Nanobody mutations at the interface with an Enterococcus PTS EIIB protein

The target is the PTS EIIB type-3 domain-containing protein from Enterococcus.

Target sequence: MEKVVFIDRSTLAGSLIKIFARNIQLLSEDQISVTVVTPERLANYRFAQEKLVLVDPLLSLTDPMIKQAIPPRIKRLSFPVNHYSGMNTEAILELIQQA

Starting nanobody, numbered sequentially along its chain: EVQLVESGGGLVQPGGSLRLSCAASGFTFTNWVMAWYRQAPGKGRELVAGIDNVGGAEYADSVKGRFTISRDNAKNTLYLQMNSLRPEDTAVYYCAARPDPTVLDDDELHWGQGTLVTVSS

Structure prediction before any mutation:
């Protein structure tokens, strides 16, 4: 089981990032575990064996300090804007698998 | 070539309004996240507002409720409507864009030249 973190700008339960997280776990048949973290909680988040962090595309522009809060040993990407806005879960799954 | 050109800055009295524009060219505008930053004399650049490609927006606390970011994808133009201006809003305002890269480690912002806003009586 591979572990991934999504950084989500929203605290709302139904945010796009949370929908992506649920759908990735379903499509991968639970082979990928996704933890959703907001910027406020990121400072106290303990990274371990996560394969990848995906950051909300607006946060990657508006909060450059998020990159620095992620250990350099963990790969960090932004959600591709076209896949984010198009709700393209299969493209995001492939991105995770190729990482 | 990515080009970002700001306009609409000027001198305005406290309580006044201005609308800034950023004309964008050289990229597929609808695939980019856009932002306004500002830099006051003797200070670093700070975020003012950002907007994703579907209209989701975030604002700095200092401008929330007074400024509105928007985009016109048909005209490749980003806007900042600034209302209830205060002397502390005096700064050079920059349009910024982030290309759609998948790797944050290589994430360079593209910047315009800036437009000066002065709020003074």
């Amino acid at each position: 089981m591979e572990k991934v973190v999504f950084i989500d700008r929203s605290t709302l339960a139904g945010s796009l990032i949370k929908i992506f997280a649920r759908n990735i776990q379903l499509l991968s048949e639970d082979q990928i575990s996704v933890t959703v973290v907001t910027p406020e909680r990121l400072a106290n988040y303990r990274f371990a064996q996560e394969k990848l962090v995906l950051v909300d595309p607006l946060l990657s522009l508006t909060d450059p300090m998020i990159k620095q809060a992620i250990p350099p040993r963990i790969k960090r990407l932004s959600f591709p804007v076209n896949h984010y806005s198009g709700m393209n879960t299969e493209a995001i799954l492939e991105l995770i698998q190729q990482a | 070539e990515v080009q970002l050109v700001e306009s609409g800055g000027g001198l305005v009295q406290p309580g006044g309004s201005l609308r800034l524009s950023c004309a964008a060219s050289g990229f597929t505008f609808t695939n980019w996240v856009m932002a306004w930053y500002r830099q006051a004399p003797g200070k670093g650049r700070e975020l003012v507002a950002g907007i994703d490609n579907v209209g989701g927006a975030e604002y700095a606390d200092s401008v929330k409720g007074r400024f509105t970011i928007s985009r016109d994808n048909a005209k490749n133009t980003l806007y900042l409507q600034m209302n209830s201006l205060r002397p502390e809003d005096t700064a050079v305002y920059y349009c910024a864009a982030r290309p759609d890269p998948t790797v944050l480690d290589d994430d360079e912002l593209h910047w315009g030249q800036g437009t000066l806003v002065t709020v003074s009586s």

Every structure and binding effect described here is a prediction, and none has been measured.

1. Problem: With the starting nanobody as the reference, what does N53L in CDR2 do? Solution: Predicted affinity is far lower, and the mutant has no reliable placement. Binder Asn53 rests against target Val81 and hydrogen bonds to target Ser85. Leucine has a similar size but no polar group, so the lost bond may be the cause.

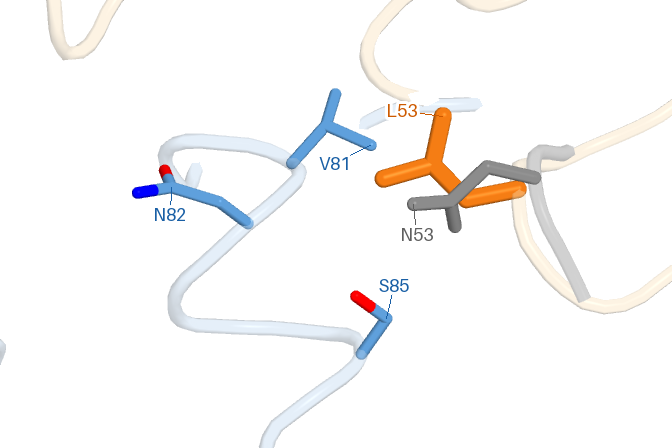
N53L is overlaid on the reference pose near target Val81, Asn82 and Ser85, with the old side chain gray, the new one orange and target residues blue. Each close-up shows one of several predicted models, with close polar atoms joined by dashes; some don't hold up in repeat predictions, and the text doesn't count them.

2. Problem: How do D100L and D107E fare together in CDR3? Solution: The mutant scores far below the reference, with no dependable pose. Binder Asp100 has no steady contact, while Asp107 forms a salt bridge with target Lys67. Glutamate keeps that charge but lengthens its reach, and leucine adds nonpolar bulk. Either could be responsible.

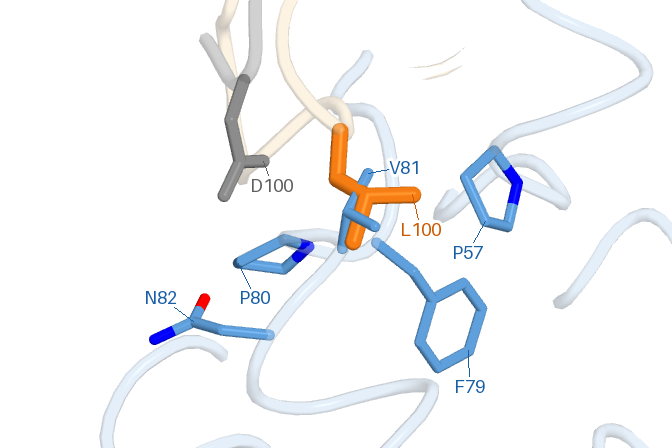
D100L is overlaid on the reference pose near target Phe79, Pro80 and Val81.

3. Problem: What follows from V103T in CDR3? Solution: By the model, the mutant is far less likely to bind, and its position is uncertain. Threonine swaps a methyl for a hydroxyl, but binder Val103 only grazes target Arg76 and Leu77, so the contacts do not explain so large an effect.

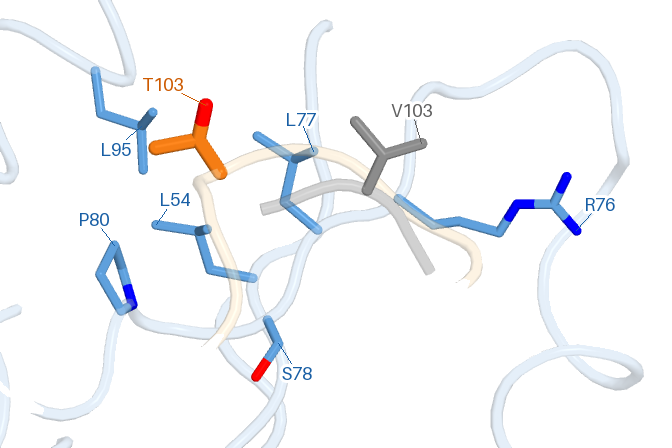
V103T is overlaid on the reference pose beside target Arg76, Leu77 and Ser78.

4. Problem: What if N53D in CDR2 accompanies L109I in CDR3? Solution: This is expected to be a much weaker binder, and no clear complex emerges. Aspartate puts a charge where the binder's neutral amide meets target Val81 and Ser85. Isoleucine reshapes the side chain lying against target Leu61. The two effects cannot be separated.

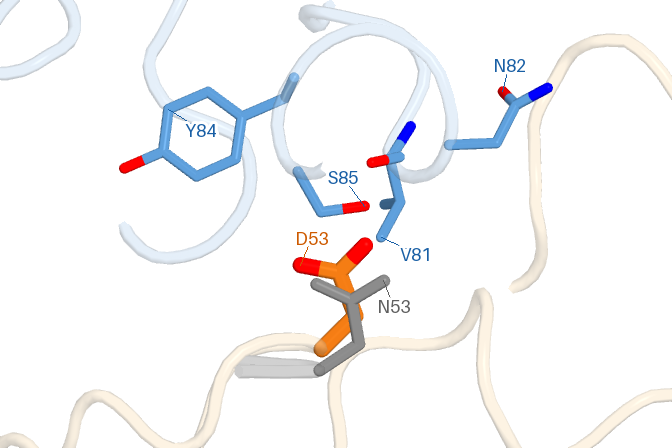
N53D is overlaid on the reference pose near target Val81, Tyr84 and Ser85.

5. Problem: How does G56I in CDR2 compare with the reference? Solution: Predicted affinity is lower, and the pose is unsettled. Binder Gly56 just brushes target Arg9 and Leu58. A side chain branched close to the backbone may suit this loop poorly, though the contacts do not establish that.

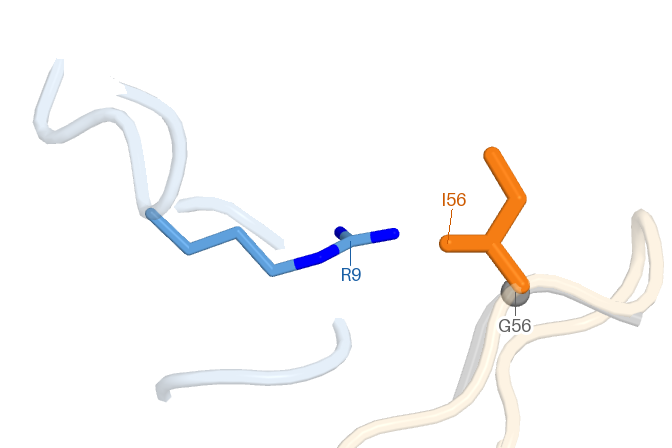
G56I is shown with target Arg9.

6. Problem: What do T102V and L104D do in CDR3? Solution: They are predicted to destabilize the complex greatly, leaving no trustworthy pose. Binder Thr102 makes only light contact, but Leu104 nestles among target Val55, Ser60, Arg76, Leu77 and Ser78, and its backbone bonds to target Lys67 and Arg76. Burying a carboxylate there is probably costly, although T102V may contribute.

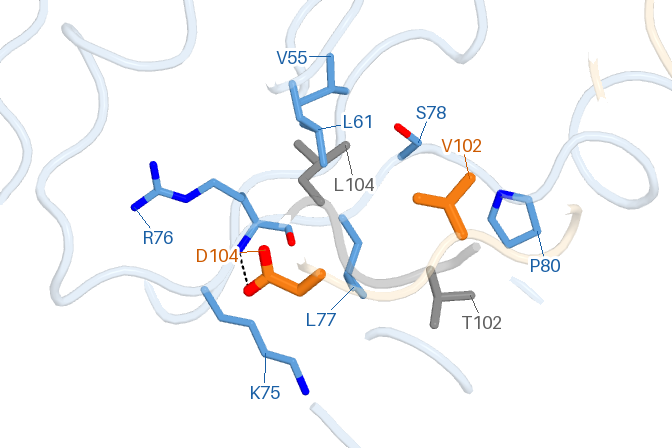
L104D and T102V are shown with target Val55, Arg76, Leu77 and Ser78.

7. Problem: What happens with E58V in CDR2 and D100S in CDR3? Solution: Predicted affinity is far higher, and this mutant becomes the reference. Binder Val58 gives up glutamate's salt bridge to target Arg9, but still packs against Arg9 and Leu58 and adds Thr62. Where binder Asp100 had no steady partner, Ser100 hydrogen bonds to the backbone of target Phe79 and Val81 and lies against Pro80 and Val81. A small hydroxyl plausibly fits this loop better than a charge, but neither mutation is tested alone. Elsewhere, binder Asn31, Leu47 and Asp52 gain packing, while Val33 and Ala35 lose some.

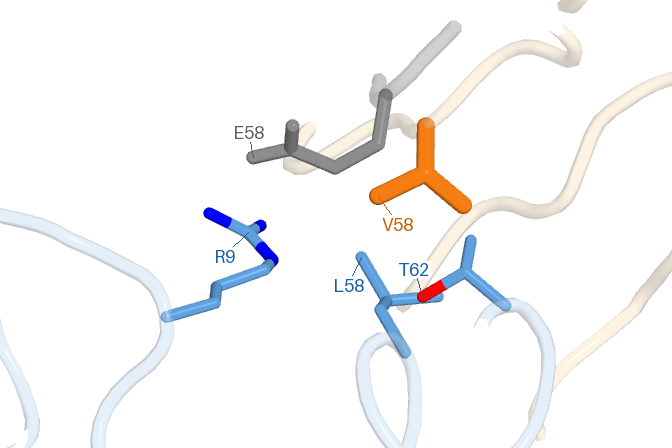
E58V is shown with target Arg9, Leu58 and Thr62.

8. Problem: What is the effect of V54I in CDR2? Solution: The mutant is expected to be a stronger binder and takes over as the reference. Binder Ile54 keeps valine's contact with target Tyr84 and also reaches Ser85, so the extra carbon probably fills space. Binder Ser100 gains a hydrogen bond to target Ser78, and binder Asp107 a salt bridge to target Lys67, while binder Val58 leaves target Arg9.

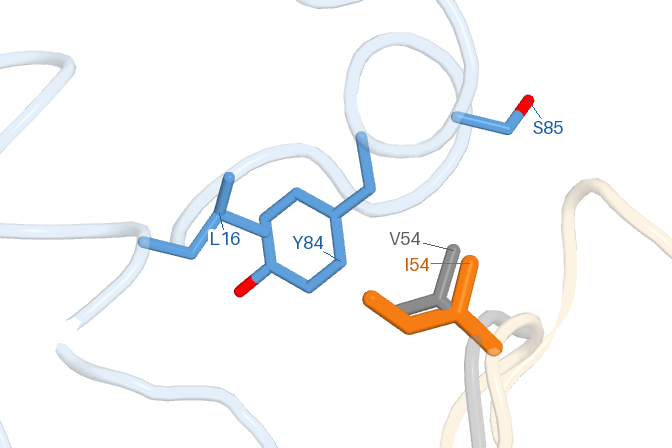
V54I is shown with target Leu16, Tyr84 and Ser85.

9. Problem: How does the complex respond to T102D in CDR3? Solution: The mutation is predicted to destabilize it severely. The backbone of binder Thr102 now hydrogen bonds to Ser78 in a target strand, whereas Asp102 merely skims target Leu77. Binder Asn31, Leu47 and Asp52 lose packing too. Aspartate generally favors strands less than threonine does, and may disturb this pairing.

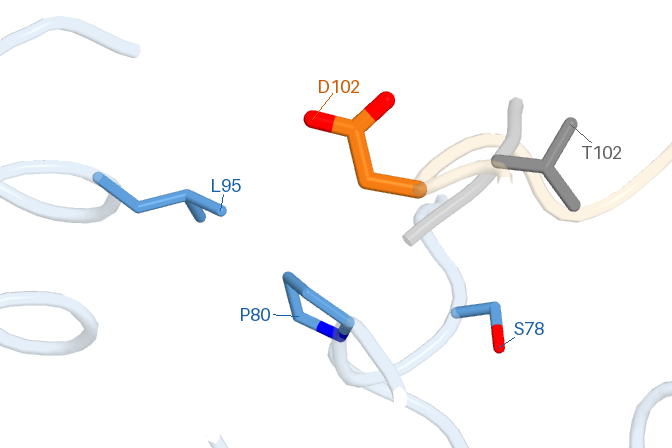
T102D is shown with target Ser78, Pro80 and Leu95.

10. Problem: What comes of N31D in CDR1 with A57K in CDR2? Solution: The mutant scores below the reference. Binder residue 31 still meets target Asn82, and binder residue 57 stays at the fringe of target Arg9 and Leu58, so neither new charge finds a salt bridge. Binder Asp52 loses target Tyr84, while binder Ser100 gains a backbone bond to target Val81. These shifts give no clear cause.

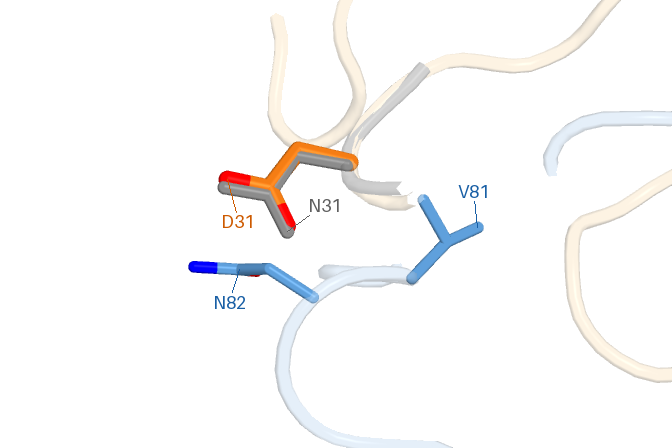
N31D is shown with target Val81 and Asn82.

11. Problem: Where does the pair A35L in CDR1 and L104K in CDR3 rank? Solution: It scores far below the reference and cannot be placed with confidence. Lysine brings a charge to the site binder Leu104 fills beside target Val55 and Leu77. With the aspartate mutant, this suggests that neither charge suits it. However, enlarging binder Ala35 could also crowd nearby target Leu61.

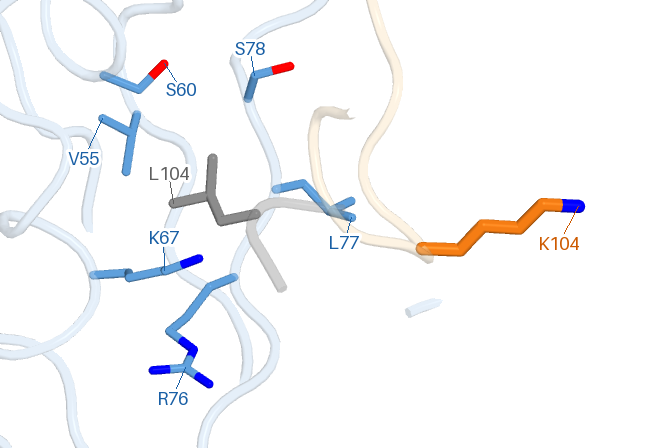
L104K is overlaid on the reference pose among target Val55, Lys67, Arg76 and Leu77.

12. Problem: What do N31Q in CDR1 and P101Y in CDR3 change? Solution: The mutant is expected to be a weaker binder. Binder Gln31 retains target Asn82, while binder Tyr101 trades proline's contact with target Pro80 for Leu77 and Leu95. Binder Arg98 gains hydrogen bonds, but Ser100 loses its bonds to target Ser78 and Phe79, and binder Thr102 loses a bond to that serine. The new contacts may not repay the disturbance to CDR3.

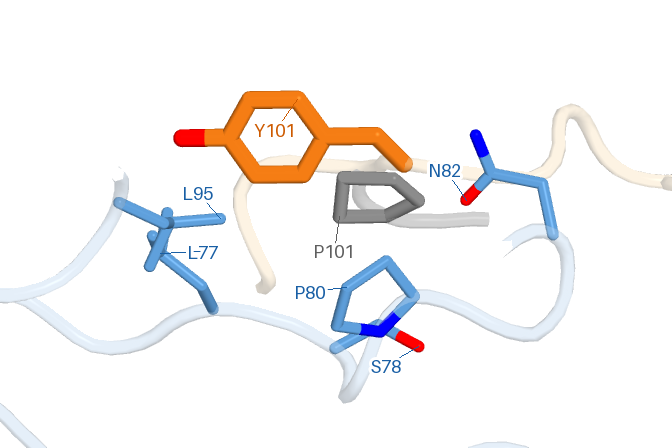
P101Y is shown with target Leu77, Pro80 and Leu95.

13. Problem: What results from D52P in CDR2 with S100I in CDR3? Solution: Binding is far less likely by the model, which finds no convincing arrangement. Isoleucine lacks the hydroxyl that binder Ser100 offers to target Ser78, Phe79 and Val81. Proline replaces an aspartate lying against target Leu58 and Tyr84, and restricts the backbone. Both changes could matter.

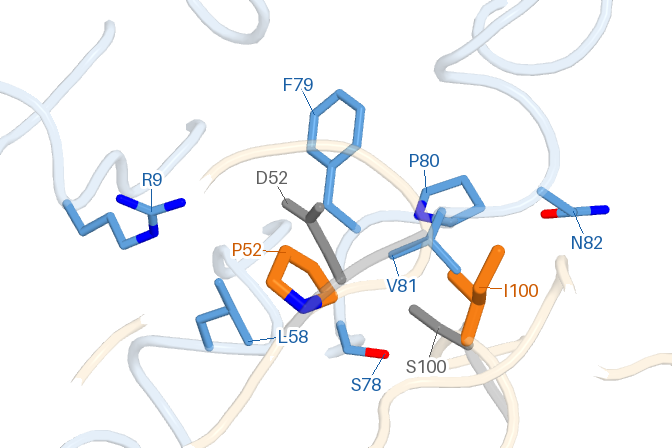
S100I and D52P are overlaid on the reference pose near target Leu58, Ser78, Phe79 and Val81.

14. Problem: How do V33I in CDR1 and G56Y in CDR2 fare? Solution: Predicted affinity is about the same, so neither is kept. Binder Val33 touches target Pro57 and Val81, whereas isoleucine there touches Pro57, Leu58 and Leu61, perhaps an even trade. Binder Tyr56 hardly engages target Arg9 and Leu58, but its tolerance here suggests that glycine is not essential.

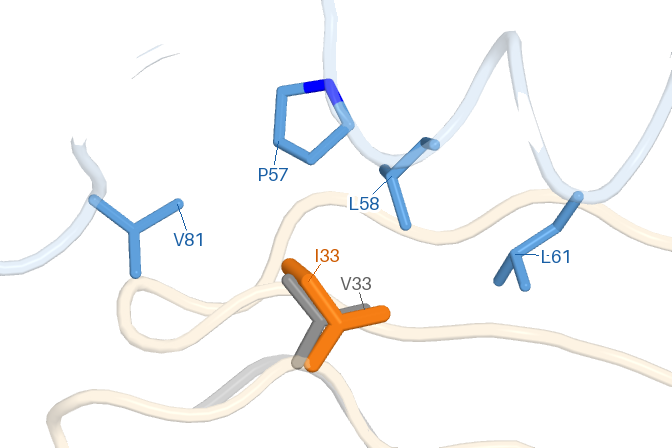
V33I is shown with target Pro57, Leu58, Leu61 and Val81.

15. Problem: What happens when T102I and V103T are combined in CDR3? Solution: They are predicted to stabilize the complex, and both enter the reference. Binder Ile102 keeps the backbone bonds to target Ser78, perhaps because isoleucine, like threonine, is beta-branched and favors strands. Binder Thr103 loosens valine's contact with target Leu77, and binder Asp107 loses its salt bridge. Meanwhile binder Ser100 gains packing against target Pro57 and a backbone bond with Val81. V103T alone scores far below the starting design, so its effect may depend on the surrounding residues.

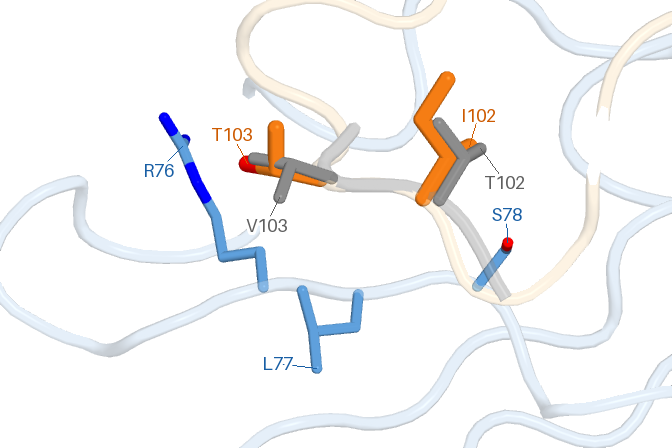
T102I and V103T are shown with target Arg76, Leu77 and Ser78.

16. Problem: What is the outcome of G56A in CDR2 with D105Q in CDR3? Solution: Predicted affinity is far lower. Binder Ala56 stays peripheral, but neutral Gln105 loses aspartate's salt bridge to target Arg76 and only brushes it and Pro72. Binder Ser100 also loses its newest contacts. The missing charge pair is the likelier cause, though it is not isolated.

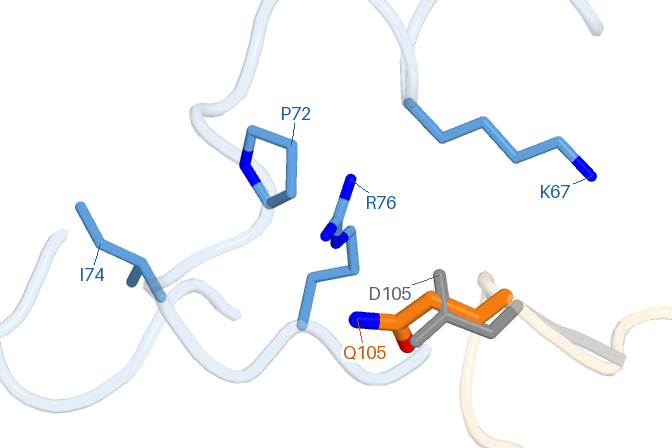
D105Q is shown with target Lys67, Pro72 and Arg76.

17. Problem: What about N53R in CDR2 with D105S in CDR3? Solution: This is expected to be a much weaker binder, with an unresolved pose. Serine cannot form the salt bridge to target Arg76. Arginine may be too large where binder Asn53 fits against target Val81 and bonds to its backbone.

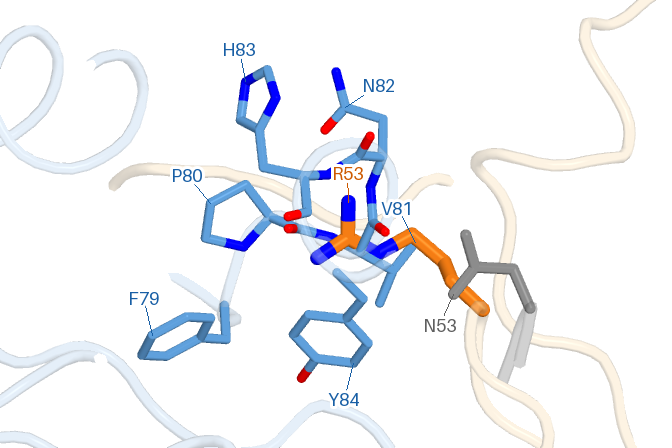
N53R is overlaid on the reference pose near target Val81, Asn82 and Tyr84.

The best design of the series is mutant 15, which carries V54I, E58V, D100S, T102I and V103T. It scores far above the starting nanobody, and its interface is predicted with confidence.

Its sequence: EVQLVESGGGLVQPGGSLRLSCAASGFTFTNWVMAWYRQAPGKGRELVAGIDNIGGAVYADSVKGRFTISRDNAKNTLYLQMNSLRPEDTAVYYCAARPSPITLDDDELHWGQGTLVTVSS

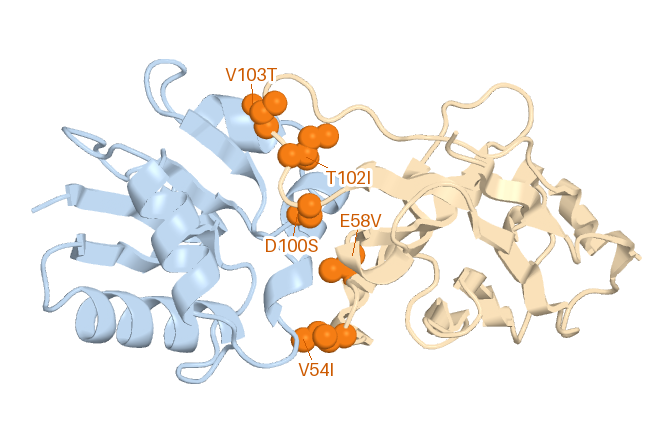
The whole complex is shown with the target pale blue, the binder pale orange and the side chains that differ from the start as orange spheres.

Against this target, the predictions favor a CDR3 that follows the strand and loop from target Arg76 to Val81. On the binder, that means a small hydroxyl at 100, proline at 101, a beta-branched residue at 102, leucine at 104 and aspartate at 105 to pair with target Arg76. In CDR2 they favor Asn53 beside target Val81, isoleucine at binder position 54 over target Tyr84 and Ser85, and valine at binder position 58 against target Leu58 and Thr62. Binder Leu47 and Leu109 add nonpolar cover for target Leu61.

The predictions disfavor charge at binder position 104, aspartate at 102, bulky nonpolar residues at 100, and replacing Asn53 or Asp105. Several of these preferences rest on paired mutations, so they are less certain than those seen with a single change.